Designing a nanobody against the molybdopterin synthase sulfur carrier subunit

The target is the molybdopterin synthase sulfur carrier subunit from Actinomycetota.

Target sequence: MSVVTVRYFAAAAEAVGTSEETYHAESLGGLRESMAQRHGPAIEPVFARCAWLVAGERADDPTLTLADGASVDLLPPFAGG

Starting nanobody, numbered sequentially along the chain: EVQLVESGGGVVQPGGSLRLSCAASGFITDNSISYWYRQAAGIERELIAAILTERPIYYVDSVKGRFTISRDNSENTMYLQMNSLRAEDTGLYYCARLDWYDDDDDDEPAFDNSWGQGTLVTVSS

Predicted starting complex, target first:
């Protein structure tokens, strides 16, 4: 089971209440599901507004495999939305 | 499209300093985040610093107190001042940017993610 680090920036960190978390996830979709489960469904609109970056590159495909030790960065729009 | 050009890499002795530049051109927005990644051989890219407009928002622990990210009065050029360089700072340094734009009647976020070609920093022992 891959261990993945999620980092939250700016308004995303404020919404979540922390700047960093770890998860066990094998895919982007599995990670997204676990994140919503941990923080509750009210967080989902916040996550939907963010750019999701894996190693700095845009990641949209829920089937994307996440390597052990991967970092996933959530960057919200500048206006904070 | 946004184009990014890095410069300022080179060979330096341990304890030395370098200043990297990242010039941006093209369809640049006011709503942007700029950042630096580095990549050592055999390792995935590591986010080392990020700046929101003109306010730094992130430094990885290994560079805190040694590196400073900044932008000049123009939003077109970002800098990374690297002081007290160590052998482990050797690597290829990339600048990158997210430019958010308004996208009428679309529920999905609209942004461009742009990367430079990289500039090599070698800290020789």
């Amino acid at each position: 089971m891959s261990v993945v680090t999620v980092r939250y920036f700016a308004a995303a960190a404020e919404a979540v209440g922390t700047s960093e978390e770890t998860y066990h996830a094998e895919s982007l979709g599995g990670l997204r599901e676990s994140m919503a489960q941990r923080h509750g469904p009210a967080i989902e609109p916040v996550f939907a507004r963010c750019a999701w970056l894996v190693a700095g590159e845009r990641a949209d495909d829920p089937t994307l495999t996440l390597a052990d030790g991967a970092s996933v960065d959530l960057l919200p729009p500048f206006a904070g939305g | 499209e946004v184009q990014l050009v890095e410069s300022g890499g080179g060979v330096v002795q341990p304890g030395g300093s370098l200043r990297l530049s990242c010039a941006a051109s093209g369809f640049i927005t006011d709503n942007s985040i700029s950042y630096w990644y580095r990549q050592a051989a055999g390792i995935e890219r590591e986010l080392i610093a990020a700046i929101l407009t003109e306010r730094p928002i992130y430094y990885v622990d290994s560079v805190k107190g040694r590196f400073t990210i900044s932008r000049d009065n123009s939003e077109n050029t970002m800098y990374l001042q690297m002081n007290s360089l160590r052998a482990e700072d050797t690597g290829l340094y990339y600048c990158a940017r997210l430019d958010w734009y308004d996208d009428d009647d679309d529920d999905e976020p609209a942004f461009d993610n742009s990367w430079g070609q990289g500039t090599l920093v070698t800290v020789s022992s």

The structures and outcomes described here all come from computational prediction, and none has been measured.

Q: Should L98→V/P109→E, both in the binder's CDR3, go into the affinity-maturation round?

A: No; the pair is predicted to undermine binding severely. In the parent sequence, L98 rests against target L53 and L75, and P109 against target R49. The new design cannot be placed reliably, but valine may be too short to reach those leucines.

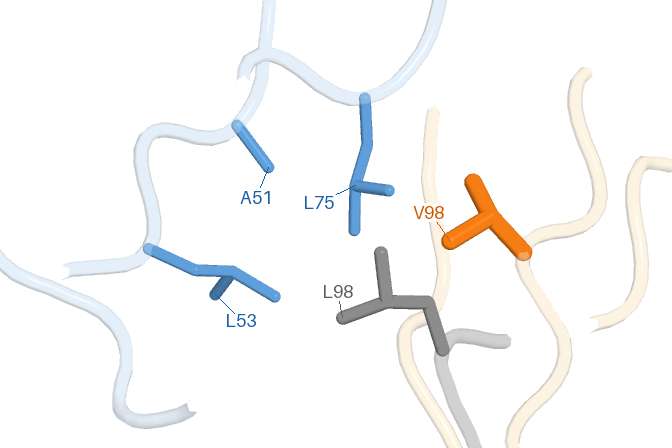
L98→V beside target A51, L53 and L75, with the old side chain gray, the new one orange and target residues blue. The close-ups each come from a single predicted structure, whose polar contacts are dashed; a bond that most other predictions lack is treated as absent in the text.

Q: What verdict would you give P109→V/N113→Q for binding the target?

A: Neutral; predicted binding is flat, and neither change is kept. In CDR3, N113 only grazes the target, whereas the longer glutamine hydrogen-bonds to the backbone of target G56 and R58. Losses may offset this: V109 hardly reaches target R49, and binder W115 gives up its hydrogen bond to G56.

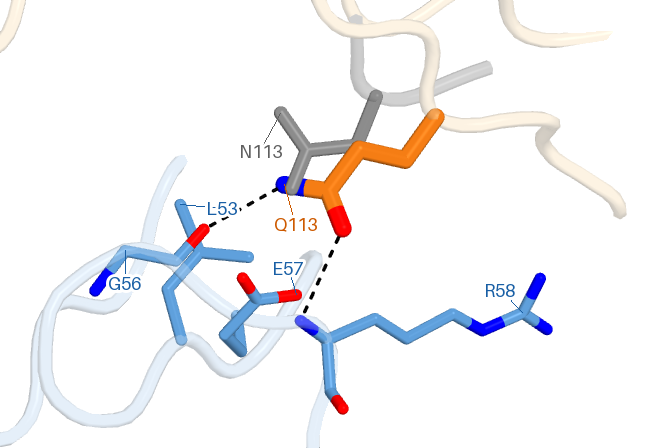
N113→Q beside target L53, G56, E57 and R58.

Q: What's the verdict on W100→Y/N113→Q?

A: Neutral. Modelled binding is about unchanged, so the parent sequence stays. W100 in CDR3 covers target C50, A51, L75, P76 and P77; the smaller tyrosine keeps both prolines and hydrogen-bonds to the L75 backbone. Binder Q113 again gains its backbone bonds as W115 loses one.

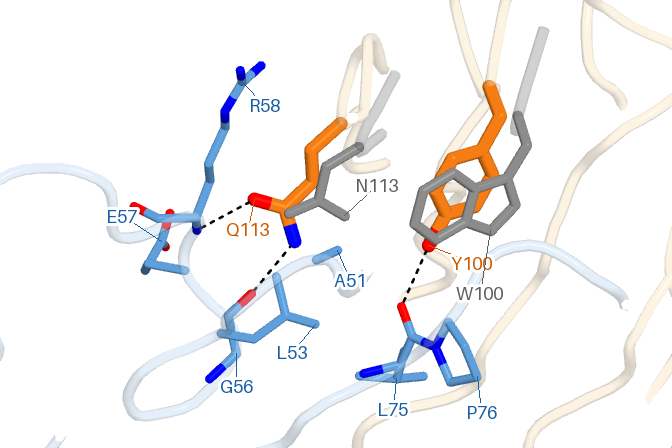
W100→Y/N113→Q with target A51, G56, R58, L75 and P76.

Q: Suppose Y58→V/F111→T were introduced into the binder. What would happen to its binding?

A: It is predicted to weaken greatly. Y58 in CDR2 hydrogen-bonds to target R7 and leans on F9, while F111 in CDR3 lies against target A51 and R58. No dependable complex emerges, perhaps because small branched residues cannot replace two broad rings.

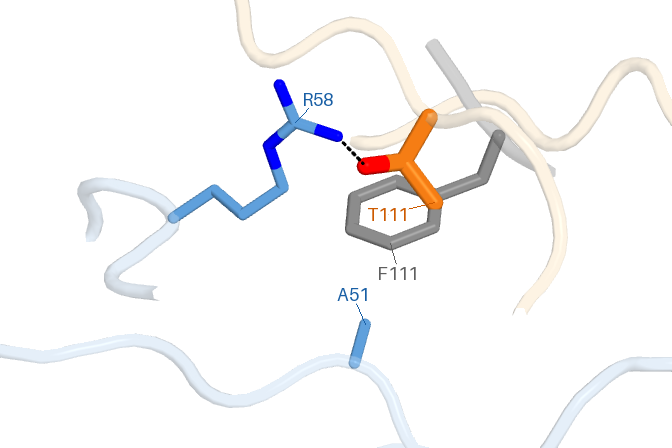
F111→T beside target A51 and R58.

Q: How is the thermodynamic favourability of binding affected by L52→D/F111→P?

A: It goes down in the prediction, and the binding mode becomes uncertain. Aspartate puts a charge where L52 in CDR2 meets target F78, and proline removes the ring beside target A51 and R58. Either could cost hydrophobic contact.

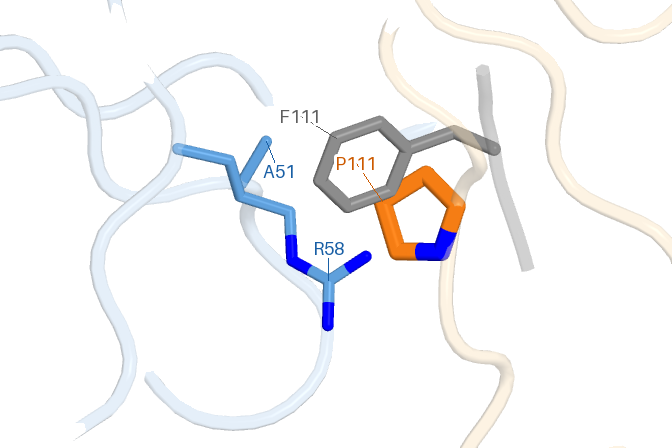
F111→P beside target A51 and R58.

Q: Should W100→V/F111→W be taken forward for affinity maturation?

A: No; binding is expected to suffer. Valine probably covers less of target P76 and P77 than W100 does, and tryptophan may be too bulky beside target A51 and R58. Without a reliable structure, both ideas remain tentative.

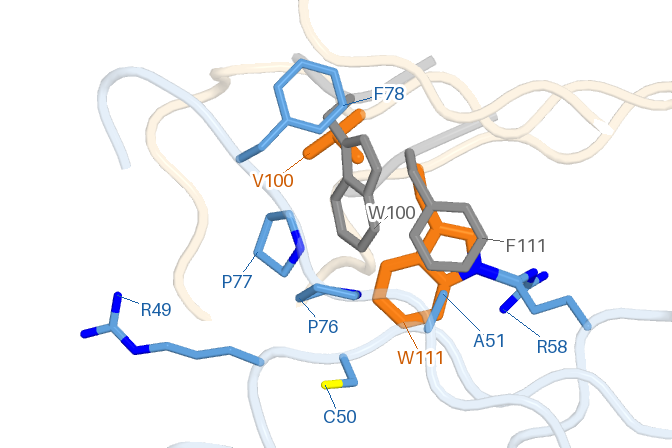
W100→V/F111→W with target A51, R58, P76 and P77.

Q: What verdict would you give L98→E/F111→E?

A: Unfavourable; predicted binding falls sharply, with no settled pose. Both hydrophobic CDR3 residues become acidic. Burying a charge against target L53 and L75 is likely costly, and nearby target R58 apparently offers no rescue.

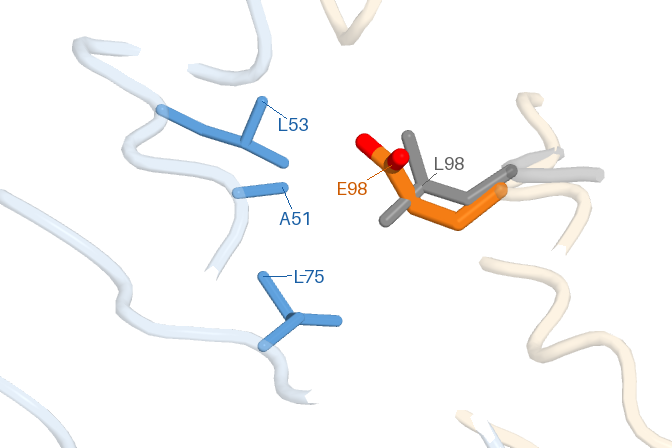
L98→E, overlaid on the parent's pose, with target A51, L53 and L75.

Q: What's the verdict on I57→T/N113→M?

A: Unfavourable, with much weaker predicted binding. I57 in CDR2 only brushes target F9, and binder N113 only skims target L53 and G56 to R58. These light contacts do not explain the drop, and the design yields no trustworthy structure.

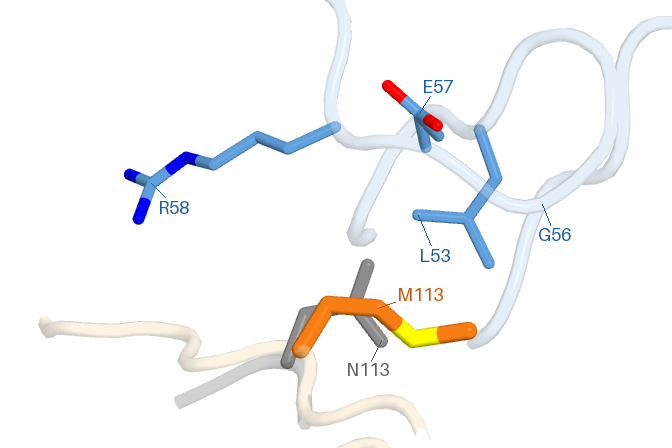
N113→M, overlaid on the parent's pose, with target L53, G56, E57 and R58.

Q: Suppose the binder carried Y58→E/P109→I. What would happen to its binding?

A: It would be expected to weaken. The new arrangement is unclear, but glutamate, although opposite in charge to target R7, has no ring to lay against target F9. Replacing proline beside target R49 may also loosen CDR3.

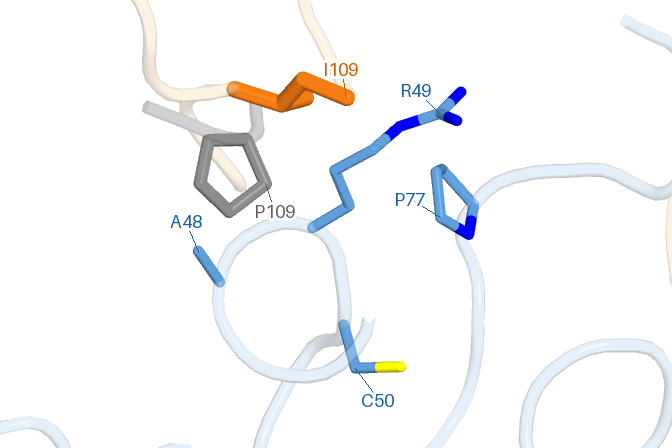
P109→I beside target A48, R49, C50 and P77.

Q: How does Y58→F/F111→H affect the thermodynamic favourability of binding?

A: It is computed to fall, leaving the binder's placement in doubt. Phenylalanine lacks the hydroxyl with which binder Y58 can bond to target R7, and the smaller, more polar histidine may fit target A51 and R58 less well.

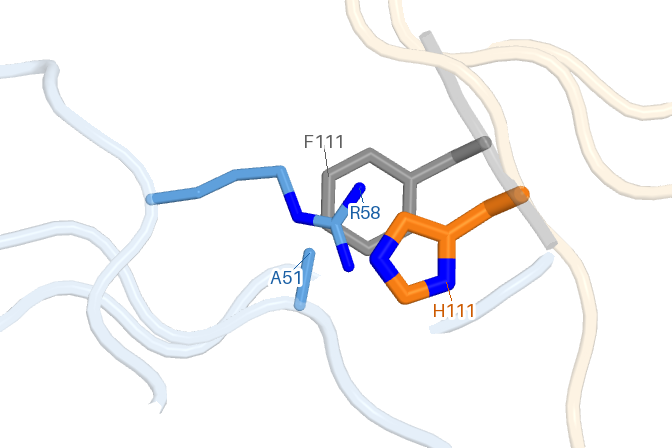
F111→H beside target A51 and R58.

Q: Should Y35→V/T53→R go into the affinity-maturation round?

A: Optional; predicted binding hardly moves, and the pair is left out. Position 35 in CDR1 makes only glancing contact either way. Position 53 in CDR2 loses target F78, and framework L47 loses target R7, suggesting that those contacts are dispensable.

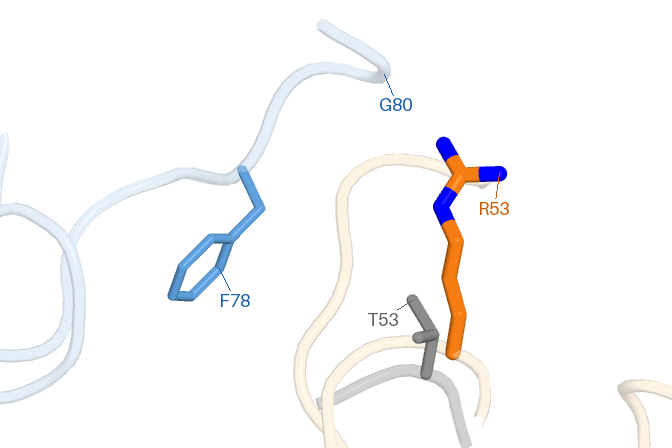
T53→R with target F78 and G80.

Q: What verdict would you give N31→D/F111→L for binding the target?

A: Unfavourable; modelled binding drops steeply, and no clear pose remains. N31 in CDR1 touches target F78 and hydrogen-bonds to its backbone. Aspartate may not sustain that bond, and leucine may poorly mimic a flat ring against target R58.

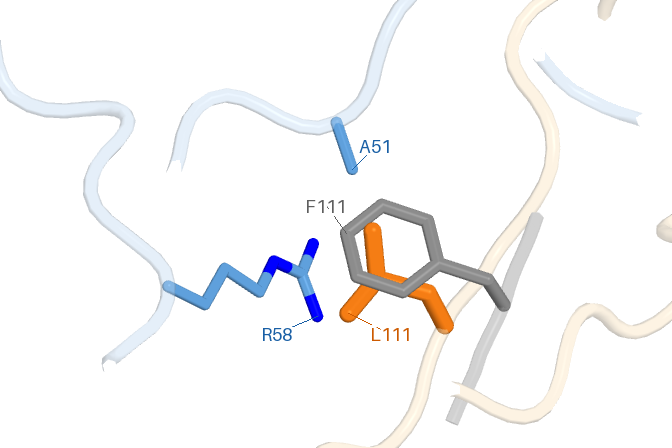
F111→L beside target A51 and R58.

Q: What's the verdict on Y35→F/P56→D?

A: Favourable: predicted binding improves greatly, and this design becomes the parent sequence. Binder Y35 scarcely reaches target L53 and G56, whereas F35 settles against target L53 and L75, plausibly because a ring without a hydroxyl suits these leucines. In CDR2, P56 has no lasting contact and D56 just brushes target A10, though its contribution cannot be separated out.

Elsewhere, binder L52 shifts from target F78 to F9 and L75, and framework R45 gains a hydrogen bond to the target A55 backbone. Binder N31 loses its bond to F78, and L98 its contact with L75.

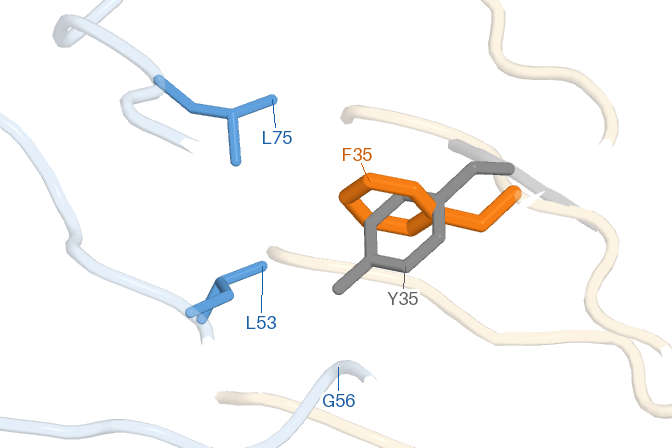
Y35→F beside target L53, G56 and L75.

Q: Suppose Y58→F/L98→D were introduced into this parent sequence. What would happen to binding?

A: It is predicted to weaken drastically, with no credible complex. The likely costs are the missing hydrogen bond to target R7 and a charge where binder L98 meets hydrophobic target L53.

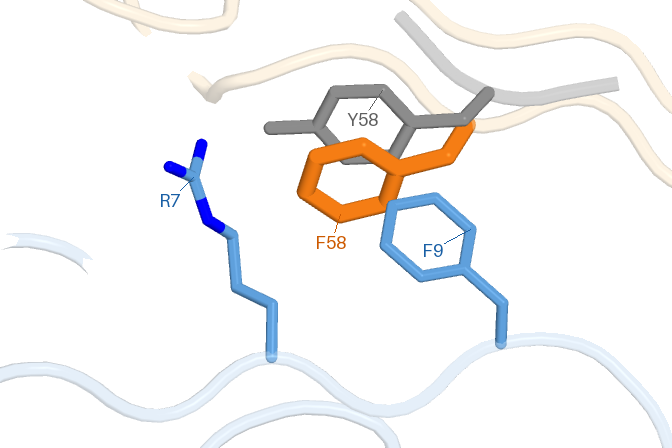
Y58→F beside target R7 and F9.

Q: How is the thermodynamic favourability of binding affected by D30→Y/W100→D?

A: It is predicted to go down. Position 30 in CDR1 makes no persistent contact either way. Binder W100 spans target C50, A51, P76 and P77, while aspartate merely grazes P77 and F78. Other contacts rearrange, but losing this broad nonpolar cover seems the likeliest cause.

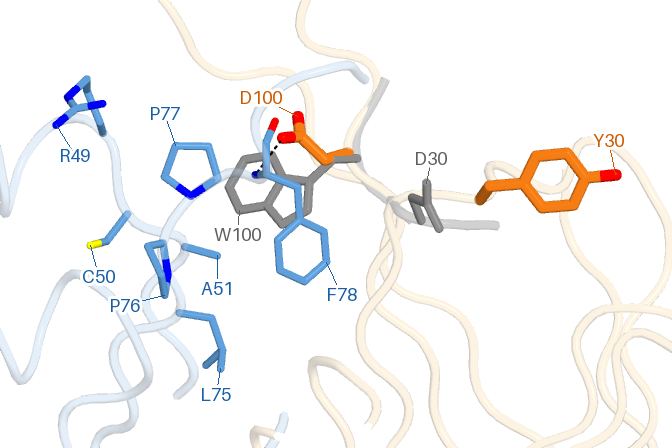
D30→Y/W100→D with target C50, A51, P76, P77 and F78.

Q: Should F111→V/N113→Y be included in affinity maturation?

A: No; modelled binding is far weaker. Y113 presses against target L53 and G56 and bonds to the G56 backbone. However, V111 trades the ring's packing on target A51 and R58 for a hydrogen bond from its own backbone to R58. Binder R45, L52 and L98 also each lose a contact, which new L98 packing apparently cannot repay.

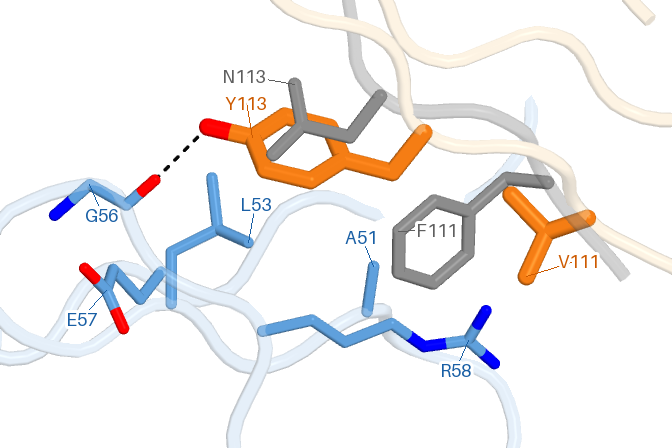
F111→V/N113→Y with target A51, L53, G56 and R58.

Q: What verdict would you give T53→S/N113→Q?

A: Favourable; predicted binding goes up, and both changes are kept. Binder position 53 has no stable contact before or after. Q113 replaces asparagine's faint contacts with hydrogen bonds to the backbone of target G56 and R58, while binder F111 loses target L53. Those bonds may help, but the earlier N113→Q designs come out neutral, so any benefit seems to depend on the accompanying change or the parent sequence.

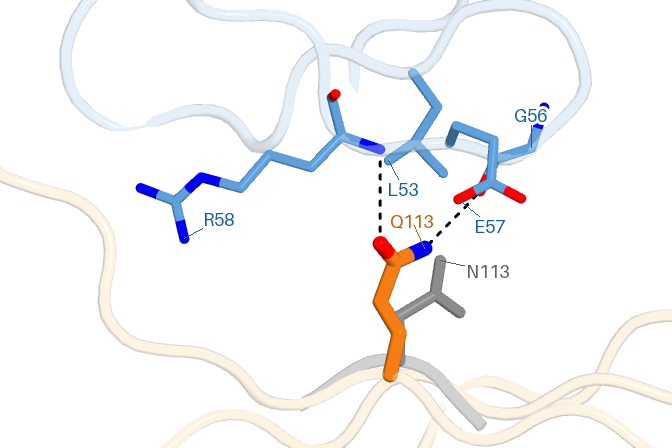
N113→Q beside target L53, G56, E57 and R58.

The best design carries Y35→F/T53→S/P56→D/N113→Q. It is predicted to bind far better than the start, with moderate confidence in its interface.

Final sequence: EVQLVESGGGVVQPGGSLRLSCAASGFITDNSISFWYRQAAGIERELIAAILSERDIYYVDSVKGRFTISRDNSENTMYLQMNSLRAEDTGLYYCARLDWYDDDDDDEPAFDQSWGQGTLVTVSS

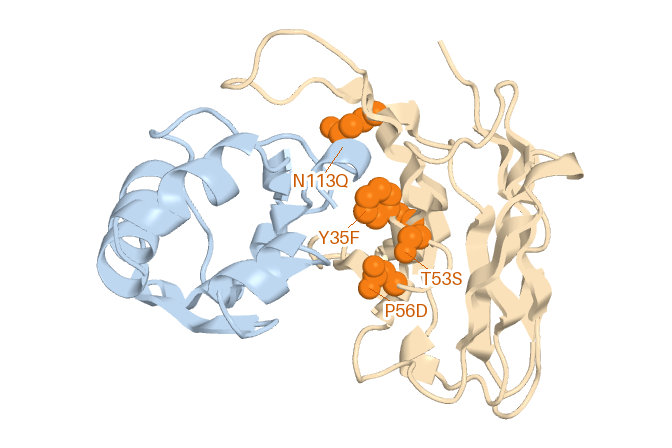
The final complex, with the target pale blue, the binder pale orange and the changed side chains as orange spheres.

Because changes always come in pairs, individual preferences are inferred. The predictions favour hydrophobic side chains over target L53 and L75, supplied by binder I33, F35, L52 and L98. They also favour three surrounding aromatics: Y58 against target R7 and F9, W100 (or perhaps tyrosine) over target P76 and P77, and F111 against target A51 and R58. Polar contacts complete the interface, with binder Q113 bonding to the target backbone at G56 and R58, and framework R45 forming a salt bridge with target E57.

The predictions argue against acidic residues at binder positions 52, 58, 98, 100 and 111, against shortening L98, and against removing the Y58 hydroxyl. They most consistently favour keeping F111, since every design that replaces it fares worse, even with another aromatic residue.